Residue swaps in a minibinder for a Bacteroidota acyl carrier protein

R41 is the one basic residue in a target surface otherwise made of acids and greasy side chains. Around it on the target's helices lie D44, D48, E50, E51, D59 and E63, with A40, V43, V46, I47 and L62 offering nonpolar contact; a loop adds D54, I55, E56 and I57. The target is an acyl carrier protein from Bacteroidota, a member of the family that ferries growing acyl chains during fatty acid synthesis. A binder here faces mostly negative charge, broken by a hydrophobic strip and a single positive group.

The binder was a 67-residue minibinder. Every structure and every outcome below was computed; no protein was made or tested, so effects on binding are predictions. Each variant was compared with the template, the best design up to that point.

Target sequence: MENIKTDLINILKKYTLAKDVWKNFNENSSIISDLKINSARIVDIVIDLEEKYDIEITDEELEKLTCFKDIVKLIDSKIN

Starting binder sequence: MSREEFLRELFRRLGREHAPEYEEEFERIARSGSREDMLEFLEYIEEEGDSRRARRAARFFTRFMLQ

Computed backbone of the complex, before any changes:
Amino acid sequence: MENIKTDLINILKKYTLAKDVWKNFNENSSIISDLKINSARIVDIVIDLEEKYDIEITDEELEKLTCFKDIVKLIDSKIN
Amino acid sequence: MSREEFLRELFRRLGREHAPEYEEEFERIARSGSREDMLEFLEYIEEEGDSRRARRAARFFTRFMLQ
Repeated sequence: MENIKTDLINILKKYTLAKDVWKNFNENSSIISDLKINSARIVDIVIDLEEKYDIEITDEELEKLTCFKDIVKLIDSKIN
Repeated sequence: MSREEFLRELFRRLGREHAPEYEEEFERIARSGSREDMLEFLEYIEEEGDSRRARRAARFFTRFMLQ
């Protein structure tokens, strides 16, 4: 679980332009609205995660990935 | 920027970031290809691409373009 959180933060940082958003970061932070990640980069994030963990994220699951903890929970459910 | 111009820039970035083995082809098609050329190339990568990352990226972008 903690390894998943660390890895996810590192991946999300690749697509965060304004680094000051991380000052208020918490597990409920929204990927788009709180971390200010462009919605067009969500595909890039999904591809990074699928490769990292050797998993497949479905379109239905993708629609539900809005905040940090939901992504962590999804990854955890797919690898454990 | 126009939707067409946006899609071509996203297509270039997809090649550069997720399918670097095809980057030259992505750049060429984004510069001078039709929307149909772009979709055909993505289908080719999805079916024949050597890397899992490239095939996955092609699948996602194809769906994005068809919306």

1. Computed R52I+R63L vs. the template, both swaps in binder helix 4: negative for binding. The template stayed as it was. Neither the start nor the variant had a dependable modelled placement, so contacts cannot explain the result. Both swaps replaced a positive charge with a nonpolar side chain, which probably suits an acidic target poorly.

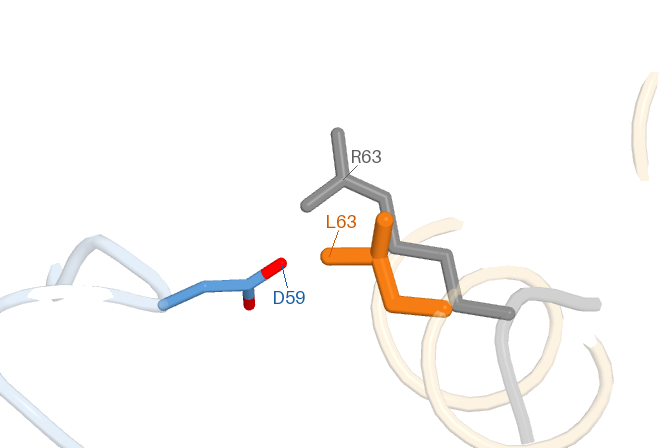
Close-up of R63L with target residue D59; the old side chain is gray, the new one orange and the target blue. These views use one predicted model apiece and draw its polar contacts as dashes; a bond that most other predictions lack is treated as absent in the text.

2. The binder with E17V (helix 1) and R56D (helix 4) should bind the target less avidly than the template, which was therefore kept. The placement was again unreliable before and after. R56D put a negative charge where a positive one had been, a likely handicap beside so many target acids, but E17V changed at the same time and the two effects cannot be separated.

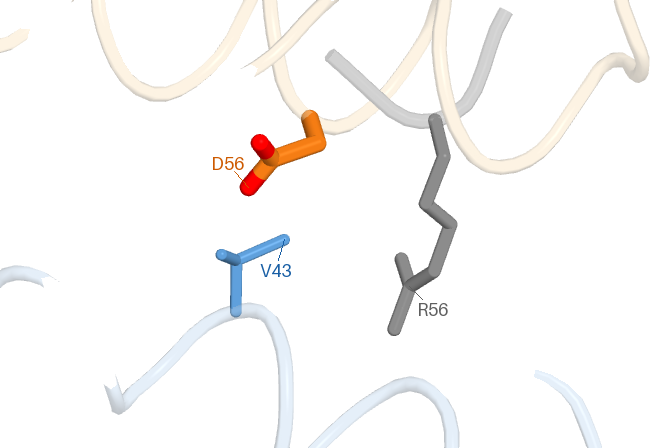
Close-up of R56D near target residue V43, with the old binder laid onto the new pose.

3. Status of L10V+H18Y, two swaps in helix 1: predicted affinity about the same as the template's. The swaps were not carried forward. L10V trimmed a nonpolar side chain, and H18Y exchanged one polar aromatic ring for a larger one. With no trustworthy placement for either design, the contacts say nothing about why the pair made so little difference.

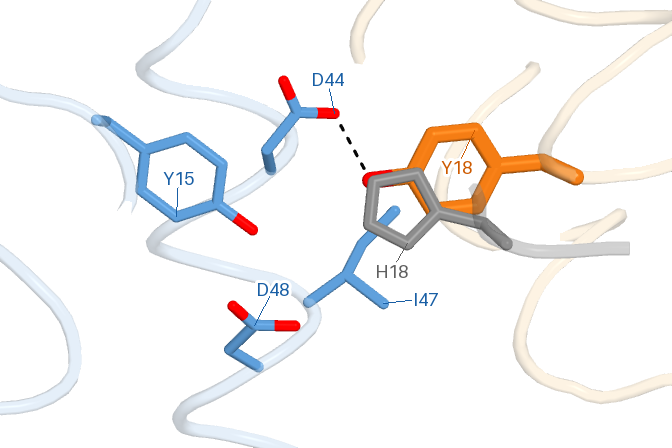
Close-up of H18Y with target residues Y15, D44, I47 and D48.

4. The L39I+F60L variant was predicted to bind the target better, and both swaps entered the template. L39I, in helix 3, had no lasting contact with the target. In helix 4, L60 now lay against the target's V43, V46 and I47, a nonpolar match. The old F60 had no reliable placement for comparison, so the gain belongs to the pair.

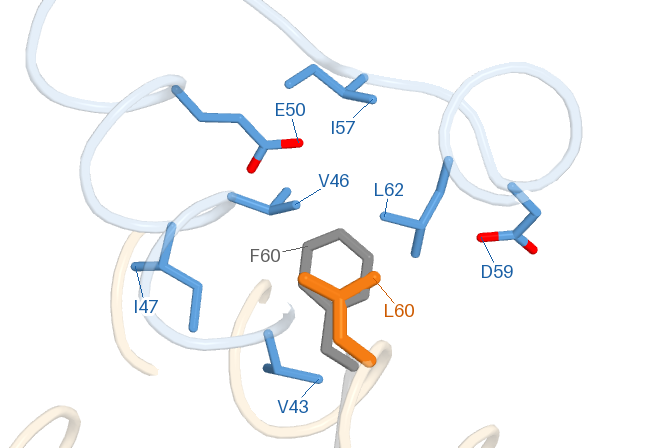
Close-up of F60L with target residues V43, V46, I47, E50, I57, D59 and L62.

5. With R13F+H18F+R52Y+L60I in place, the binder was predicted to underperform the template, which was retained. In the template, R13 formed a salt bridge with the target's D44 while sitting near the like-charged R41; H18 hydrogen-bonded to D44; R52 bridged D54 and hydrogen-bonded to the backbone of I55; and L60 touched V43, V46 and I47. The variant had no dependable placement. Losing two positive charges probably hurt, though four swaps changed together.

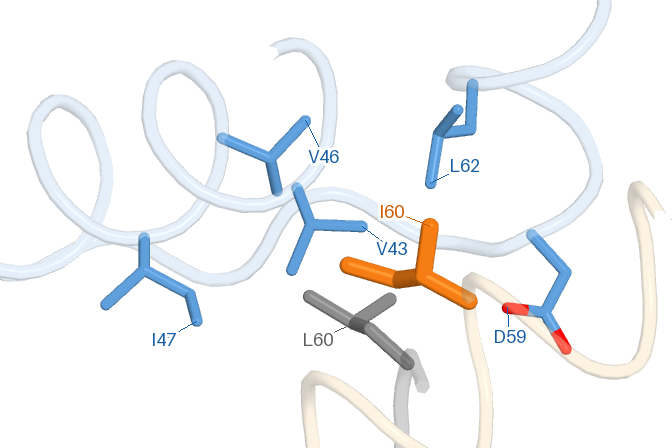
Close-up of L60I with target residues V43, V46, I47, D59 and L62.

6. The predicted affinity conferred by F11M+F61Y far exceeded that of the template, and both swaps were kept. In helix 1, position 11 had no steady target contact before or after. In helix 4, F61 had touched only the target's V43; Y61 also reached D44 and I47 and hydrogen-bonded to D44. The added polar group plausibly helped beside that acid, but F11M was not tested apart.

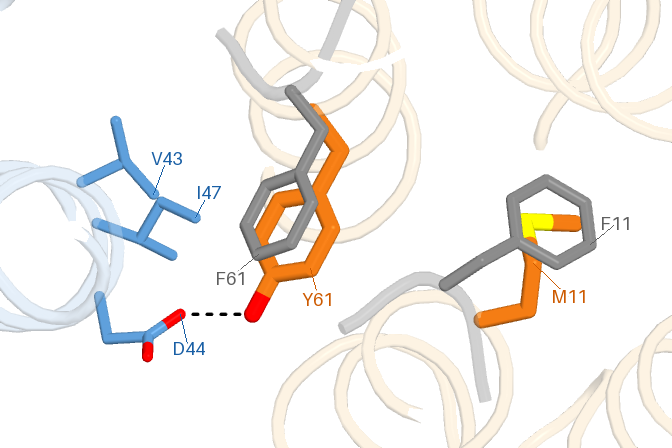
Close-up of F61Y and F11M with target residues V43, D44 and I47.

7. Computed R13V+R56Q vs. the template: strongly negative for binding, so neither swap was kept. The template's R13 bridged the target's D44, while R56 bridged E50 and E56 and hydrogen-bonded to the backbone of I57. The variant lacked a reliable placement. Both swaps removed a positive charge that had faced target acids, the likely cost; their shares are unknown.

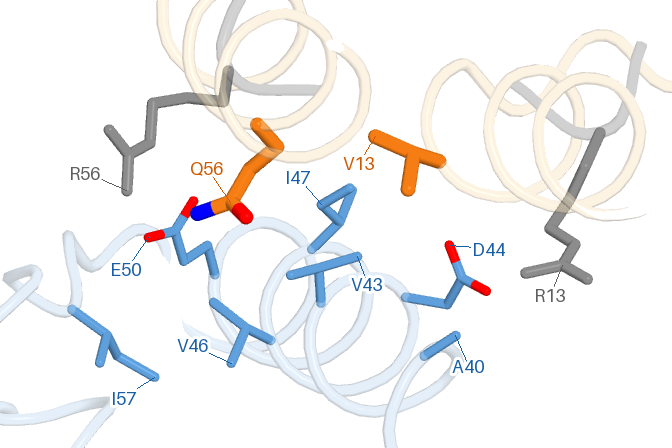
Close-up of R56Q and R13V, the variant laid onto the earlier design's pose, with target residues A40, V43, D44, V46, I47, E50 and I57.

8. The binder with L7D, a lone swap in helix 1, should bind the target more avidly than the template, and D7 was carried forward. Neither L7 nor D7 held a steady target contact. Elsewhere, binder F64 gained contact with the target's D59, L62 and E63, while R53 lost its salt bridge with E51. The swap earns the predicted gain, but its own contacts do not show how.

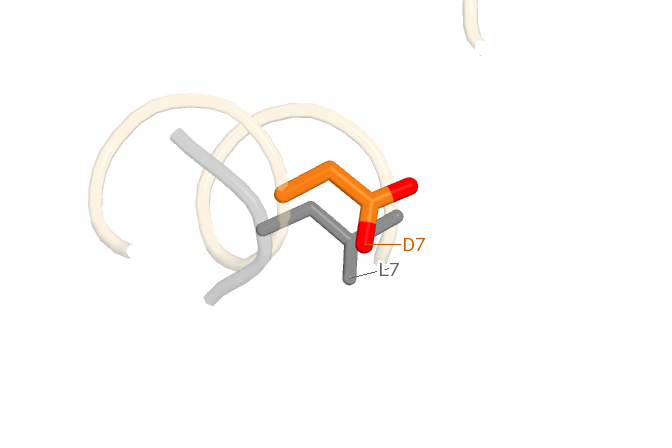
Close-up of L7D, with no target residue near enough to be drawn.

9. Status of H18Y+S32E, in helices 1 and 2: predicted affinity greatly diminished versus the template, which stayed unchanged. Y18 kept the contacts of H18, a hydrogen bond to the target's D44 and touches on D44 and I47. Position 32 met nothing on the target. The visible losses lay elsewhere: salt bridges from E17 to R41 and from R52 to D54. Why they went is unclear.

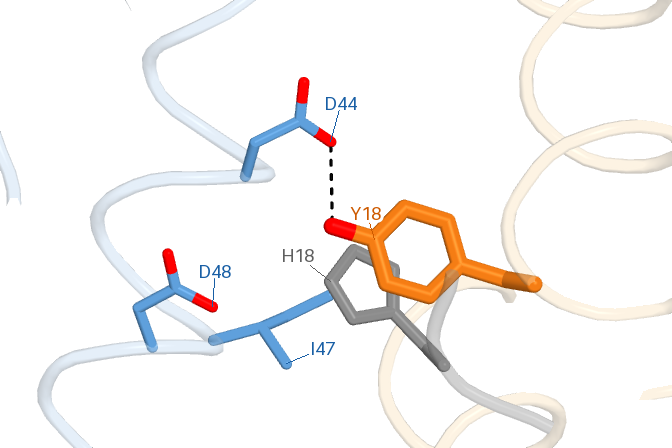
Close-up of H18Y with target residues D44, I47 and D48.

10. The Y61L+F64I variant, altered twice in helix 4, was predicted to bind the target far worse, and the template was kept. Y61 had touched the target's V43 and I47 and hydrogen-bonded to D44; L61 held no steady contact. F64 had covered V43, D59, L62 and E63, whereas I64 only grazed V43. Losing two aromatic rings and a polar group probably weakened the fit.

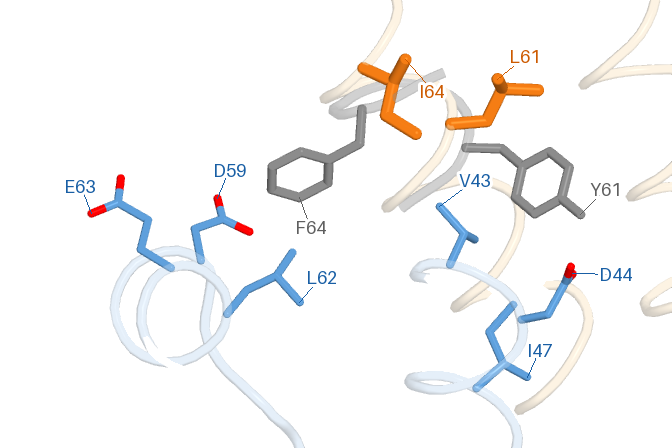
Close-up of F64I and Y61L with target residues V43, D44, I47, D59, L62 and E63.

11. With R52Q+F64I in place, the binder was predicted to fall far short of the template, so both swaps were dropped. R52 had bridged the target's D54 and hydrogen-bonded to the backbone of I55; Q52 held no steady contact. I64 kept V43 but lost D59, L62 and E63. An uncharged Q cannot form a salt bridge, a likely part of the loss.

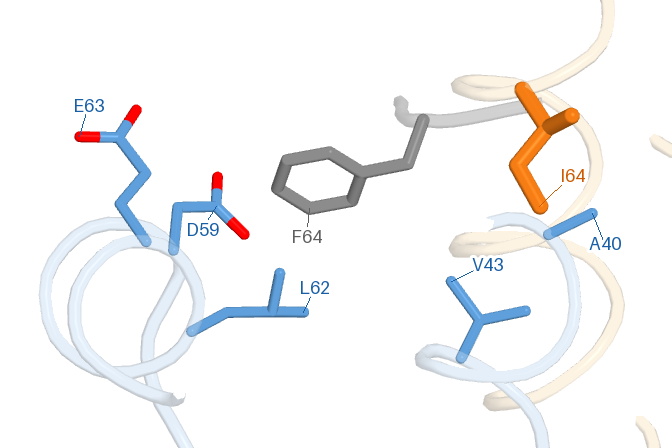
Close-up of F64I with target residues A40, V43, D59, L62 and E63.

12. The predicted affinity conferred by H18Y, now made alone in helix 1, trailed far behind that of the template, and H18 stayed. Y18 again reproduced the hydrogen bond to the target's D44 and the touches on D44 and I47. What vanished was at other positions: the bridge from E17 to R41, and the hold of R52 on D54 and the I55 backbone. The swap's own contacts do not explain the penalty.

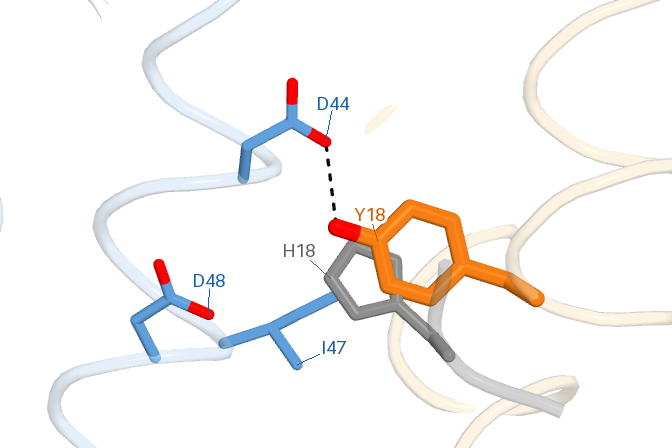
Close-up of H18Y with target residues D44, I47 and D48.

13. Computed F6E+L14V+D50S+R63K vs. the template: positive for binding, and all four swaps were carried forward. Positions 6 and 14 in helix 1, and 50 in a loop, had no steady target contact before or after. In helix 4, K63 preserved R63's touch and salt bridge with the target's D59, as its matching charge would allow. The contacts do not reveal which swap brought the gain.

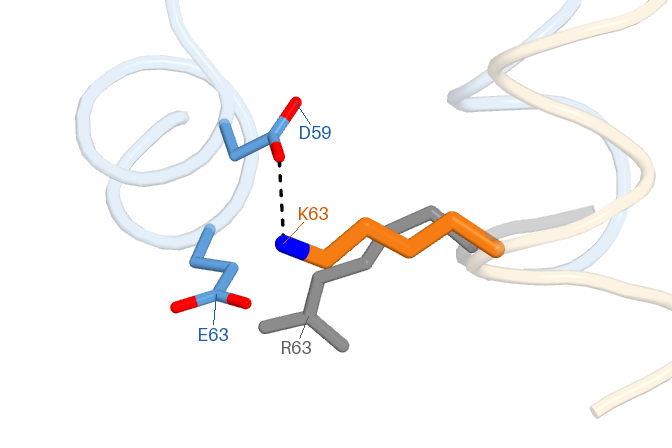
Close-up of R63K with target residues D59 and E63.

14. The binder with R56Q+R59M, both in helix 4, should bind the target far less avidly than the template, which was kept. R56 had bridged the target's E50 and E56 and hydrogen-bonded to the backbone of I57; R59 had bridged D59. The variant had no dependable placement. Two positive charges facing acids were lost together, a probable cause that cannot be divided between them.

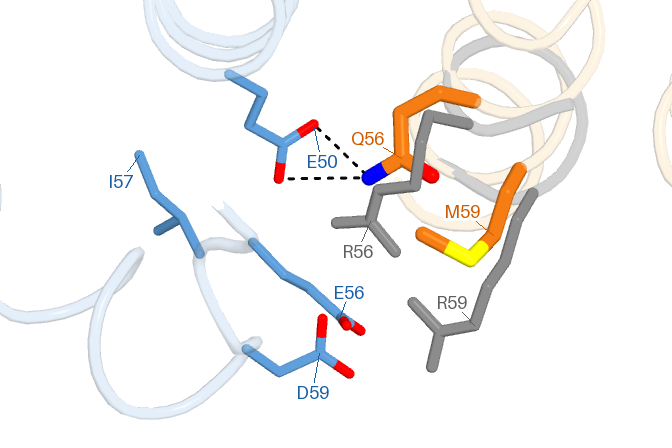
Close-up of R56Q and R59M with target residues E50, E56, I57 and D59.

15. Status of E17R (helix 1)+R56P (helix 4): predicted affinity severely diminished versus the template, which did not change. E17 had bridged the target's R41 despite lying near the like-charged D44. R17 would set positive charge against R41, while P56 could not replace the bridges of R56 to E50 and E56. Both changes look unfavorable, but the variant's placement was unreliable.

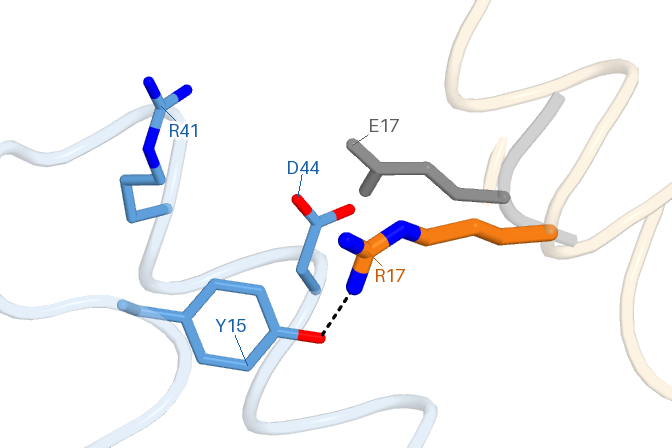
Close-up of E17R with target residues Y15, R41 and D44.

16. The H18Y+G49A+F64H+M65L variant was predicted to bind the target far worse, and none of its swaps was kept. Y18 retained its hydrogen bond to the target's D44, and loop position 49 touched nothing. H64 met only A40, having given up V43, D59, L62 and E63; L65 lost the contacts of M65 with A40 and V43. Reduced nonpolar contact probably contributed, alongside the known penalty of H18Y.

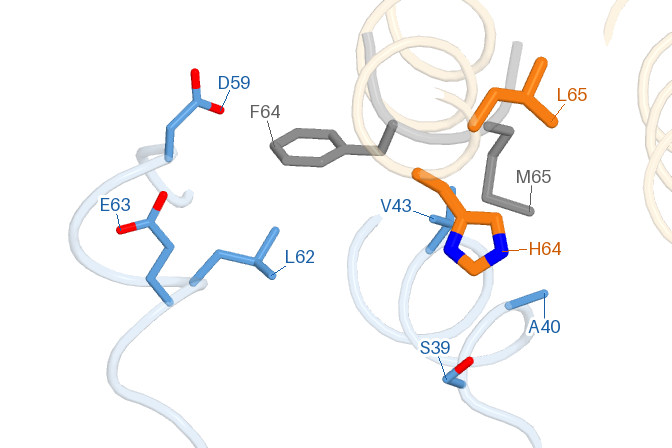
Close-up of F64H and M65L with target residues S39, A40, V43, D59, L62 and E63.

17. With R52K+K63H in place, the binder was predicted to underperform the template by a wide margin, so the template held. K52 kept the salt bridge to the target's D54 but lost the hydrogen bonds of R52 to the backbone of E50 and I55. H63 still touched D59 without bridging it. F64 also left D59, L62 and E63. Weaker polar contacts are a plausible reason, shared between the swaps.

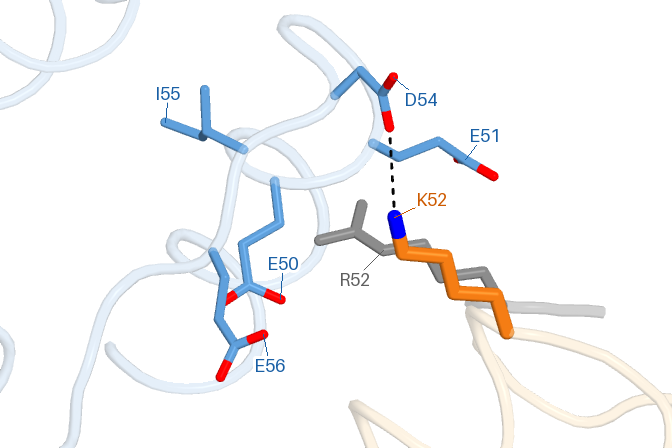
Close-up of R52K with target residues E50, E51, D54, I55 and E56.

18. The predicted affinity conferred by R13M+E17Q+R53V+M65I trailed far behind that of the template, which was retained. M13 lost the bridge to the target's D44, Q17 the bridge to R41, and V53 the bridges to D48 and E51. I65 kept the contacts of M65 with A40 and V43. Three charged partners disappeared at once, the likeliest source of the loss.

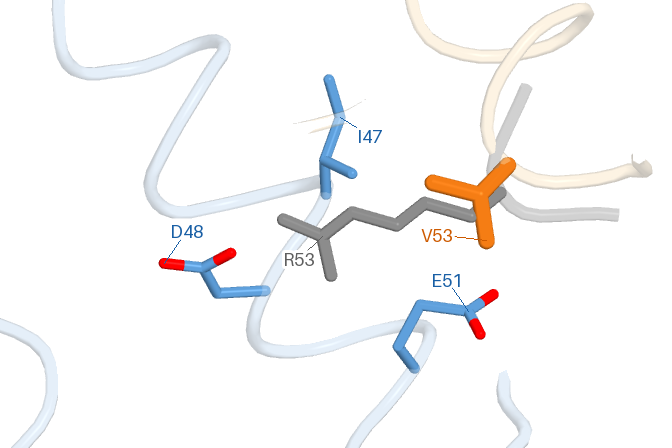
Close-up of R53V with target residues I47, D48 and E51.

19. Computed R13L+F64W vs. the template: strongly negative for binding, and neither swap was kept. L13 touched the target's R41 and D44 but could not bridge D44. W64 shifted to S39 and A40, abandoning V43, D59, L62 and E63. Aromatic character alone evidently did not preserve the contacts of F64, though the share of each swap is unknown.

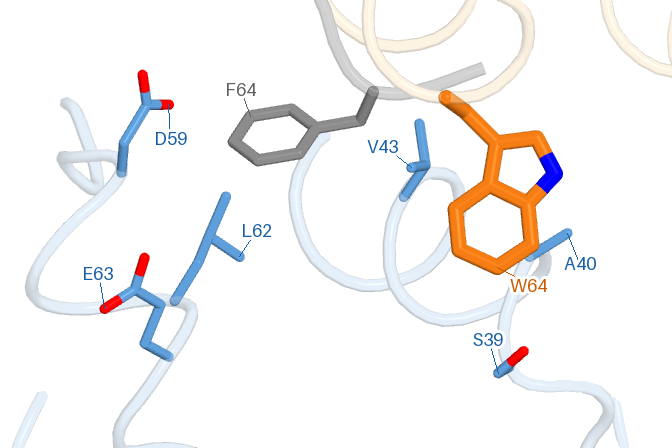
Close-up of F64W with target residues S39, A40, V43, D59, L62 and E63.

The best design overall was the variant from paragraph 13, predicted to bind far better than the start. It carries F6E, L7D, F11M, L14V, L39I, D50S, F60L, F61Y and R63K.

Final binder sequence: MSREEEDRELMRRVGREHAPEYEEEFERIARSGSREDMIEFLEYIEEEGSSRRARRAARLYTKFMLQ

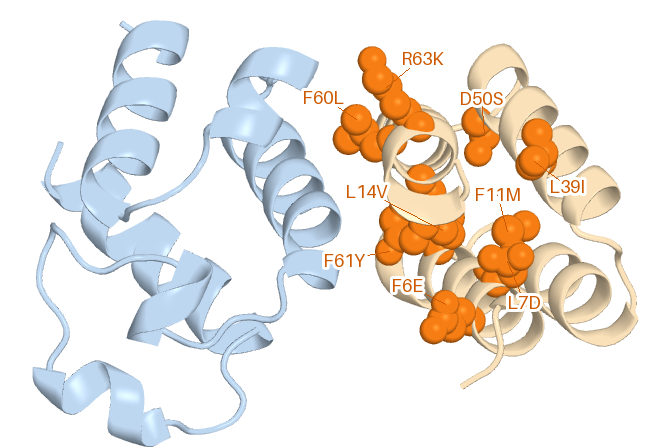
The whole final complex, with the target pale blue, the binder pale orange and the side chains that differ from the start shown as orange spheres.

What this target wants from a binder

The predictions favor a binder that answers the target's acids with positive charge. In helix 4, R52, R53, R56 and R59 face D54, D48 and E51, E50 and E56, and D59 respectively. Every variant that replaced one of them was predicted to be worse, though always alongside another swap. Even R52K, which kept its charge, came in a losing pair. Position 63 appears to need a positive side chain: K kept the bridge to D59 in a winning set, while L and H appeared in losing ones.

Helix 1 supplies the complement. R13 bridges D44, and E17 answers the lone basic residue, R41. Uncharged replacements at either position, and a reversed charge at 17, all fell in losing variants. H18 is best left alone on the final background: H18Y by itself was predicted to be far worse, although its direct contacts survived and it had been near neutral, paired with L10V, in the start.

The hydrophobic strip favors L60, Y61, F64 and M65. Y61 joins an aromatic ring to a hydrogen bond with D44. At 64, I, H and W each lost the contacts with D59, L62 and E63. Evidence at 60 and 65 is weaker, because the swaps there were always combined with others.

Positions away from the target still matter. L7D improved the prediction without a steady contact of its own, so the absence of contact is no proof that a residue is idle. Above all, the predictions advise against trading the charged residues at this interface for neutral ones, or F64 for another side chain merely because it is nonpolar or aromatic.